The target is an HPr family phosphocarrier protein from Chlamydiia.

Target sequence: MEEKVEANVKVKNKLGLHVRPATQIARILQKRKAKVTLTYKGQSVNARSIMSIMILAAPKNAQLKIEVEGRDASATLKDILSAFHQKFGEDG

Starting nanobody (both chains numbered sequentially): QVQLVESGGGLVQAGGSLRLSCAASGISVSTSTTAWYRQDPGKQRALVARIGNDGKINYDDSVKGRFTISRDNAKNTVHLQMNSLKPEDTAVYYCNAFDYETQIKYWGQGTQVTVSS

Every structure and binding outcome here comes from prediction, and none has been measured.

## Variant 1: T102I/I104L

Once T102I/I104L is made, the predicted interaction with the target is severely undermined. In the starting design, our current lead, both residues sit in the binder's CDR3 loop. T102 just grazes the target's L81, while I104 nestles between V5 on a target strand and L77, K78 and L81 on a helix. The variant has no reliable bound position. Leucine is as greasy as isoleucine but branches differently, so shape may matter, though either edit could be responsible.

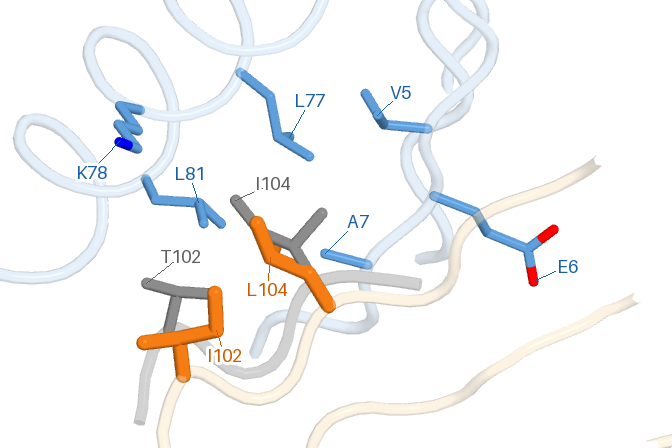
T102I/I104L near target V5, L77, K78 and L81, with old side chains in gray, new ones in orange and target residues in blue. These views use one predicted model apiece and draw its polar contacts as dashes; some don't hold up in repeat predictions, and the text doesn't count them.

## Variant 2: I104W/K105Y

Should I104W/K105Y be made, predicted recognition of the target will deteriorate sharply. The binder's K105 lies against the target's E6, and their backbones share a hydrogen bond, as neighbouring strands do. With both aromatics installed, the model cannot settle on a complex. Tryptophan may be too bulky for isoleucine's niche, and tyrosine gives up a positive charge beside an acidic residue.

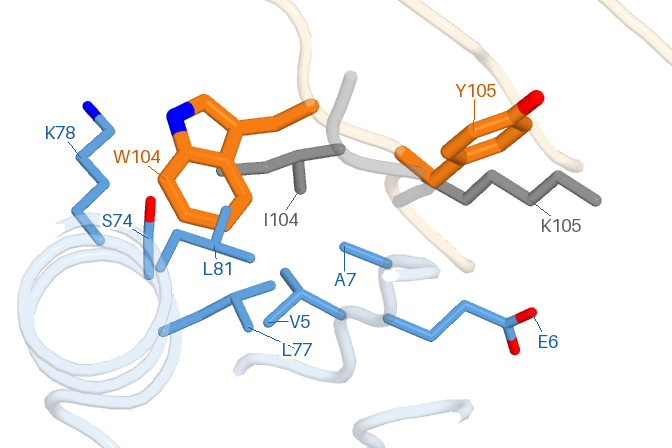
I104W/K105Y laid onto the earlier design's pose, near target V5, E6, L77, K78 and L81.

## Variant 3: Y106Q

Basically, Y106Q pushes predicted binding steeply downward. The lead's Y106, also in CDR3, rests on the target's V5, and with glutamine there no dependable docking emerges. Because this edit comes alone, it suggests that an aromatic ring covers the hydrophobic valine in a way a flexible, polar amide cannot.

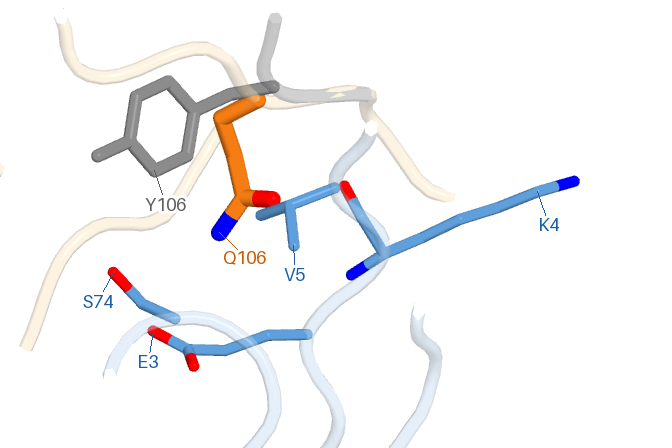
Y106Q laid onto the earlier design's pose, near target E3, K4, V5 and S74.

## Variant 4: I104E/K105S

Adding I104E/K105S to the binder should make binding weaker, according to the model, and the variant's placement becomes uncertain. Glutamate brings a charge to the largely hydrophobic patch around target V5, L77 and L81, which the nearby K78 may not offset. Serine, meanwhile, offers little side chain to lay against target E6.

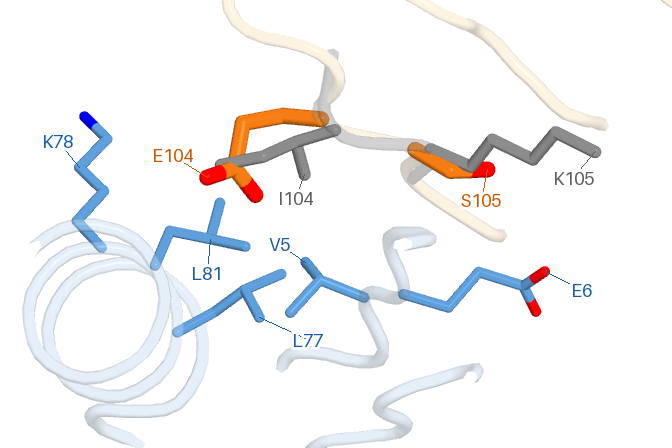
I104E/K105S laid onto the earlier design's pose, near target V5, E6, L77, K78 and L81.

## Variant 5: K105M

The K105M variant, modelled in complex with the target, is seemingly a much weaker binder. Methionine is long and unbranched like lysine, and could in principle make the same backbone hydrogen bond to target E6, yet the complex is no longer convincingly placed. The side chain evidently matters too, perhaps because lysine's positive charge complements the glutamate.

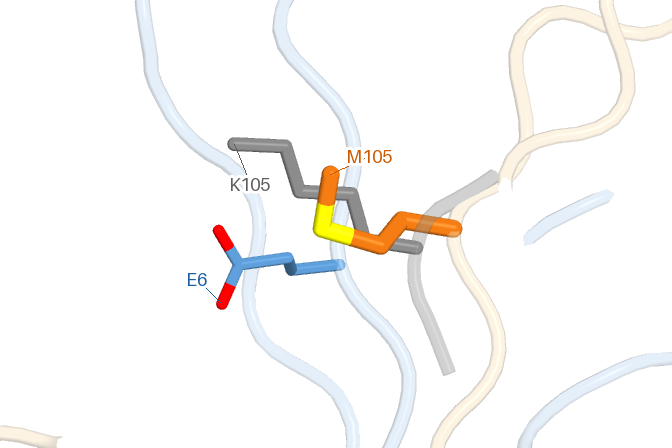
K105M beside target E6.

## Variant 6: K105R/Y106K

Once K105R/Y106K is made, the modelled interaction is badly weakened, with no trustworthy bound arrangement left. Arginine keeps the positive charge beside target E6, but lysine replaces the ring over target V5 with a charged chain. Losing that ring could be enough, given Y106Q, so this says little about arginine itself.

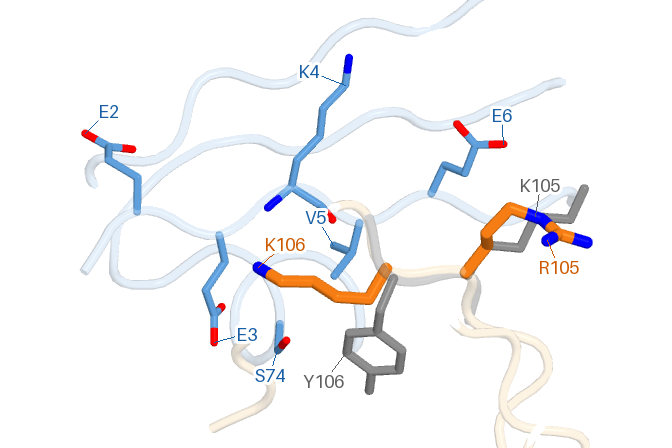
K105R/Y106K near target K4, V5, E6 and S74.

## Variant 7: T102M/K105Q

With T102M/K105Q, recognition of the target is expected to fall off sharply. Neither the light touch on target L81 nor the pairing with E6 can be located with confidence afterward. Glutamine can form hydrogen bonds but is neutral, so the result fits a need for lysine at 105, although the methionine may contribute.

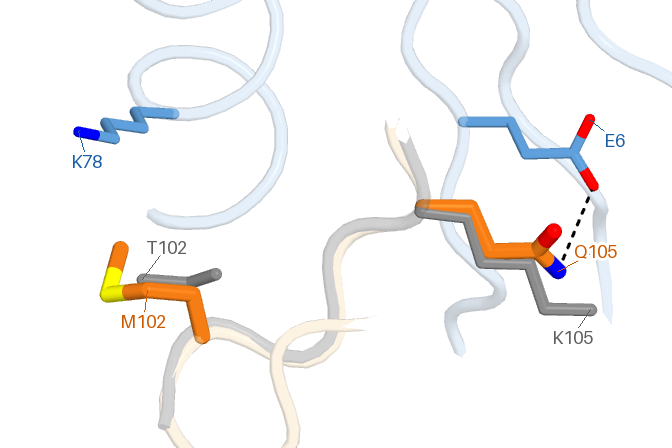
T102M/K105Q near target E6 and K78.

## Variant 8: I104N

I104N drives computed binding far downward and leaves the docking unresolved. Asparagine is fairly close to isoleucine in size, but it presents a polar amide to the target's V5, L77, K78 and L81. With no second edit involved, this is the clearest sign that the niche between strand and helix favors a hydrophobic occupant.

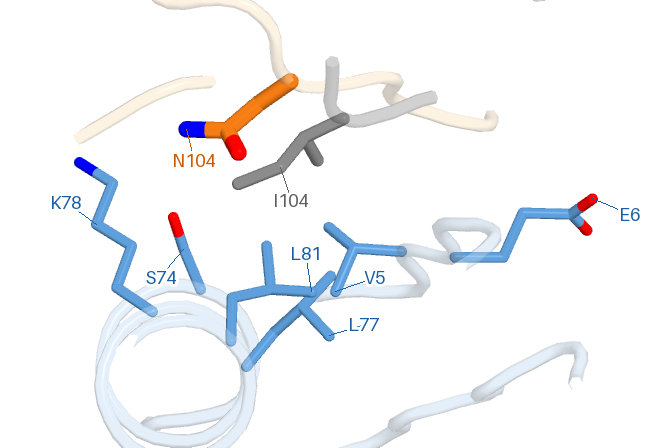
I104N laid onto the earlier design's pose, near target V5, L77, K78 and L81.

## Variant 9: I104Y/K105R

Adding I104Y/K105R should make binding much weaker, as modelled, and no clear binding geometry remains. Charge is preserved next to target E6, so that alone is insufficient. Tyrosine may crowd the space between target V5 and the helix, or arginine's broad tip may be a poor substitute for lysine's.

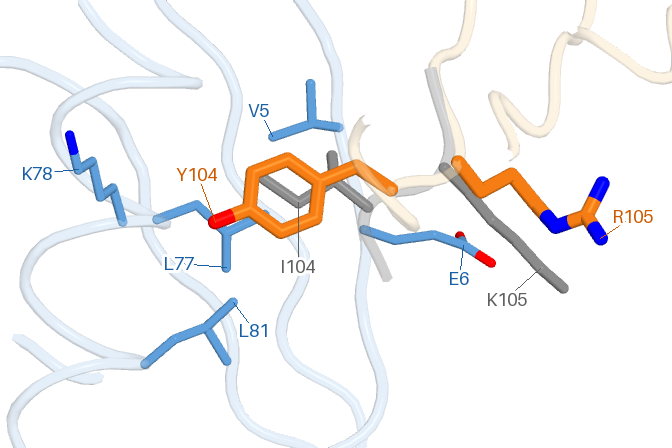
I104Y/K105R near target V5, E6, L77, K78 and L81.

## Variant 10: T102D/I104Q

In the model, the T102D/I104Q variant appears to be a far weaker binder, without a credible position on the target. Aspartate puts a charge where threonine skimmed target L81, and glutamine puts an amide in the hydrophobic niche. The second change echoes I104N and could account for the loss, but it is not tested separately.

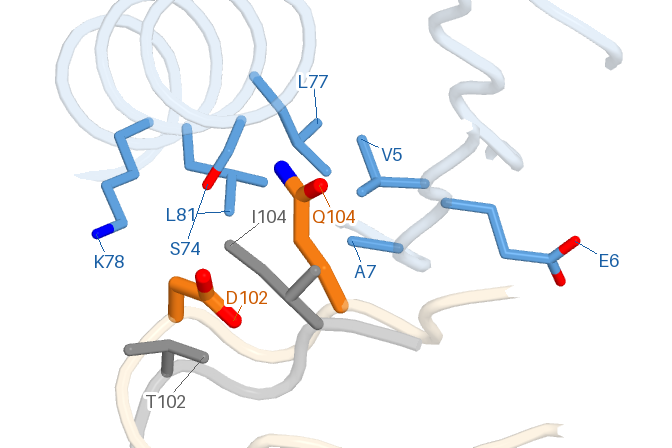
T102D/I104Q laid onto the earlier design's pose, near target V5, L77, K78 and L81.

## Variant 11: Y100H/Q103G

Once Y100H/Q103G is made, the predicted interaction is strengthened. The contacts do not explain why: CDR3 position 100 has no lasting contact with the target before or after, and 103 only brushes target E6 and A7 either way. Glycine might help the loop turn into place, but the credit cannot be divided. Both edits carry forward into the current lead.

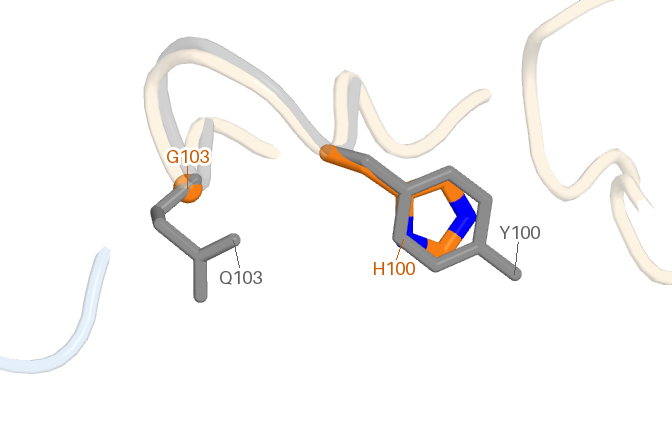
Y100H/Q103G, with no target residue close enough to be drawn.

## Variant 12: K105R/Y106R

Should K105R/Y106R be made, modelled recognition will deteriorate dramatically. The lead's hold on target E6 and V5 gives way to an ill-defined complex. Arginine has a flat end, but it is charged and probably a poor replacement for an aromatic ring over valine. Once again, K105R's own effect is obscured by a second edit.

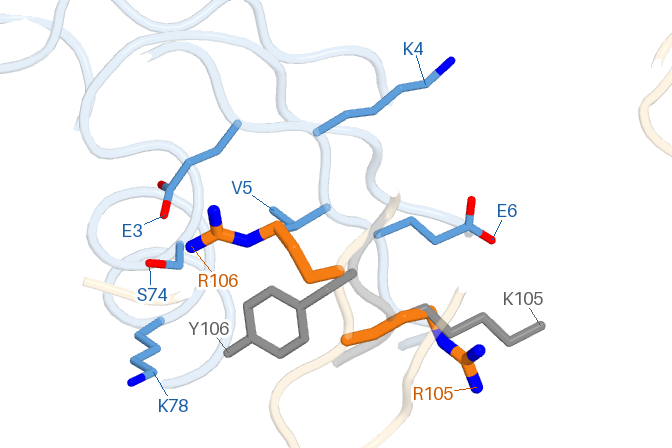
K105R/Y106R laid onto the earlier design's pose, near target K4, V5, E6 and S74.

## Variant 13: S28T/N58T

Basically, S28T/N58T moves predicted binding nowhere. These binder positions lie in CDR1 and CDR2, and neither engages the target consistently before or after. Exchanging small polar residues away from the contact surface plausibly changes little, and the current lead stays without them.

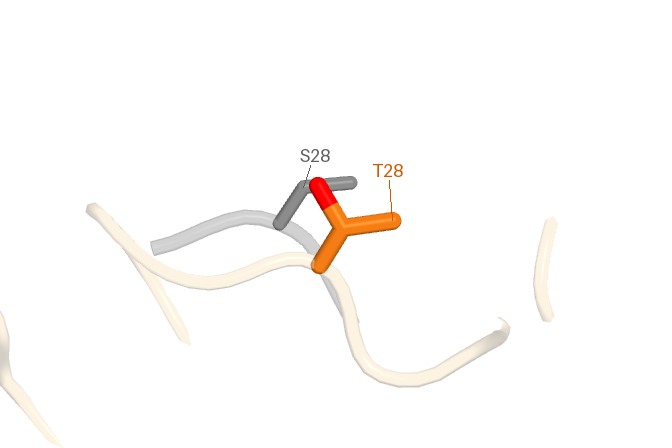
S28T, with no target residue close enough to be drawn.

## Variant 14: Y106S

Adding Y106S to the current lead should make computed binding weaker. Where tyrosine leaned on target V5, serine only skims K4 and V5, which again points to the value of a broad ring. The loss is milder than with Y106Q, though the two edits were made on different leads, and the contacts do not account for the difference.

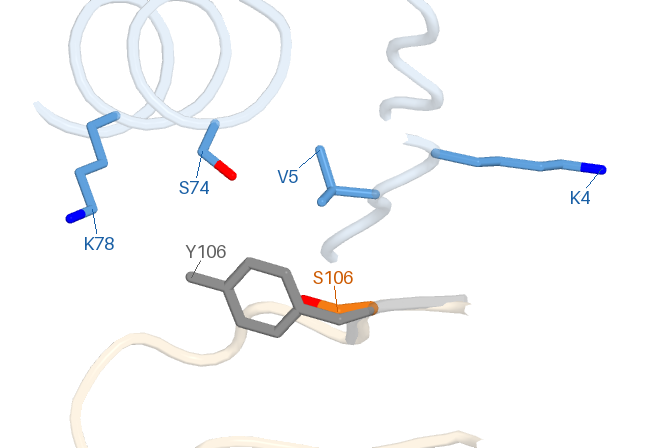
Y106S near target K4, V5, S74 and K78.

## Variant 15: F98L/T102L

The F98L/T102L variant, modelled with the target, is seemingly a stronger binder. CDR3 position 98 stays out of regular contact. L102 lightly meets target K78 as well as L81, perhaps extending the hydrophobic cover on the helix, while the binder's framework Q1 loses its hydrogen bond and packing with target E3.

So faint a new contact is a thin explanation, and neither edit is isolated. Both join Y100H/Q103G in the current lead.

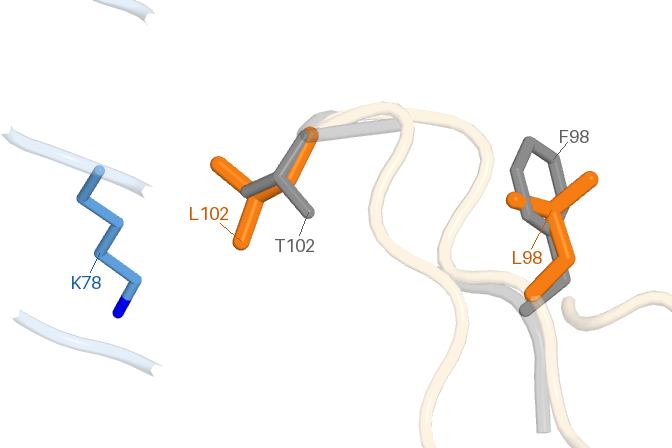
F98L/T102L near target K78.

## Variant 16: G103W/Y106Q

Once G103W/Y106Q is made, the computed interaction is heavily undermined and the binder's location becomes doubtful. G103 sat at the fringe of target E6, A7 and N8, and tryptophan could restrict the loop there. However, Y106Q removes the ring over target V5 and was already very damaging alone, so tryptophan cannot be singled out.

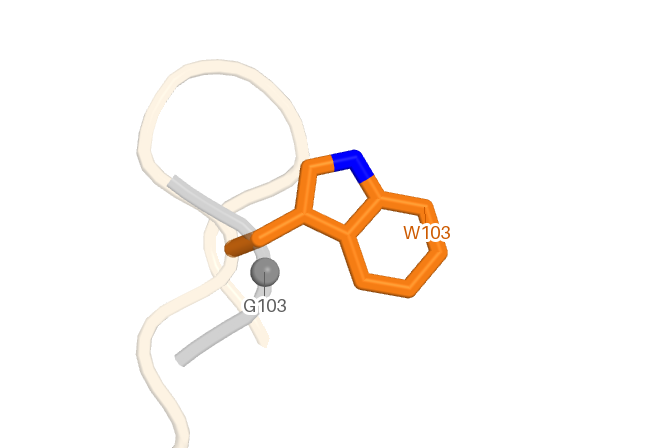
G103W laid onto the earlier design's pose, with no target residue close enough to be drawn.

## Variant 17: I104Y/K105I

If I104Y/K105I is made, predicted recognition will decline steeply, and the model finds no persuasive fit. Tyrosine brings a large ring to the niche beside target V5 and L77, while isoleucine removes the charge next to E6. Both concerns match earlier variants, and either could apply.

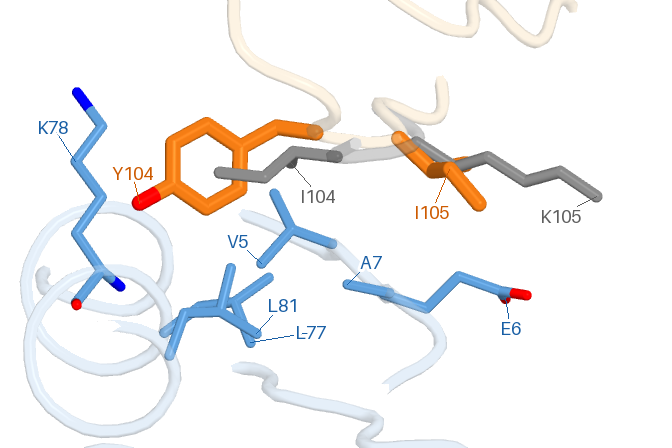
I104Y/K105I laid onto the earlier design's pose, near target V5, E6, L77, K78 and L81.

## Variant 18: Y106W

Y106W pushes predicted binding upward. Tryptophan keeps tyrosine's contact with target V5 and also reaches S74 on the helix, so the larger ring probably bridges strand and helix more fully. Next door, the binder's framework W107 gains packing against target E6, while its Q109 loses a hydrogen bond to the backbone of target E2. The edit is carried forward.

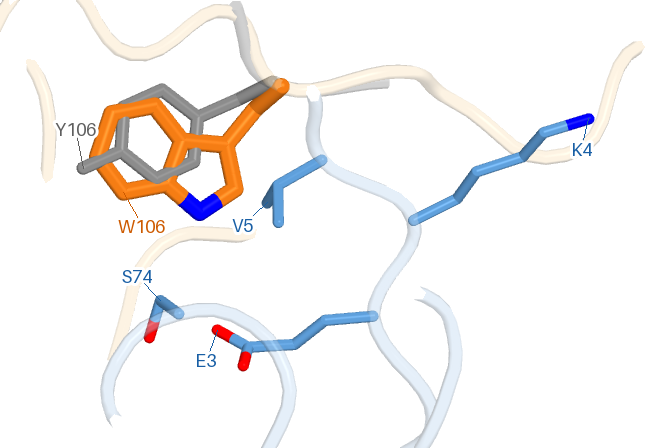
Y106W near target E3, K4, V5 and S74.

## What this target wants

The best design overall combines F98L/Y100H/T102L/Q103G/Y106W. It is predicted to bind far better than the starting nanobody, although the modelled interface is only moderately confident.

Final sequence: QVQLVESGGGLVQAGGSLRLSCAASGISVSTSTTAWYRQDPGKQRALVARIGNDGKINYDDSVKGRFTISRDNAKNTVHLQMNSLKPEDTAVYYCNALDHELGIKWWGQGTQVTVSS

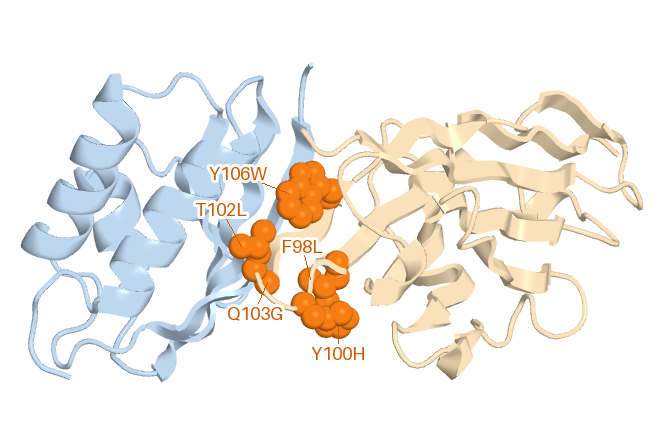
The whole final complex, with the target in pale blue, the binder in pale orange and side chains that differ from the start as orange spheres.

The predictions favor a binder that runs alongside the target's strand from K4 to E6 and fills the space between V5 and the neighbouring helix. Binder positions 104 to 107 carry that interface.

At 104, the preference is for a compact hydrophobic side chain against target V5, L77, K78 and L81, and no variant replacing isoleucine keeps up. At 105, it is for lysine, lying against target E6 while their backbones pair. At 106, it is for a large aromatic, with tryptophan spanning target V5 and S74. Framework W107, never edited, pairs its backbone with target K4, hydrogen-bonds to E6 and rests against both. Framework R45 also touches target K4, despite their like charges.

The models argue against polar or charged replacements at 104 and 106, and against losing lysine at 105. Bulky rings at 104 and arginine at 105 also look unpromising, though they appear only alongside other edits. The preceding stretch of CDR3 has more room for change: Y100H/Q103G and F98L/T102L are each favored as a pair, despite making little direct contact with the target.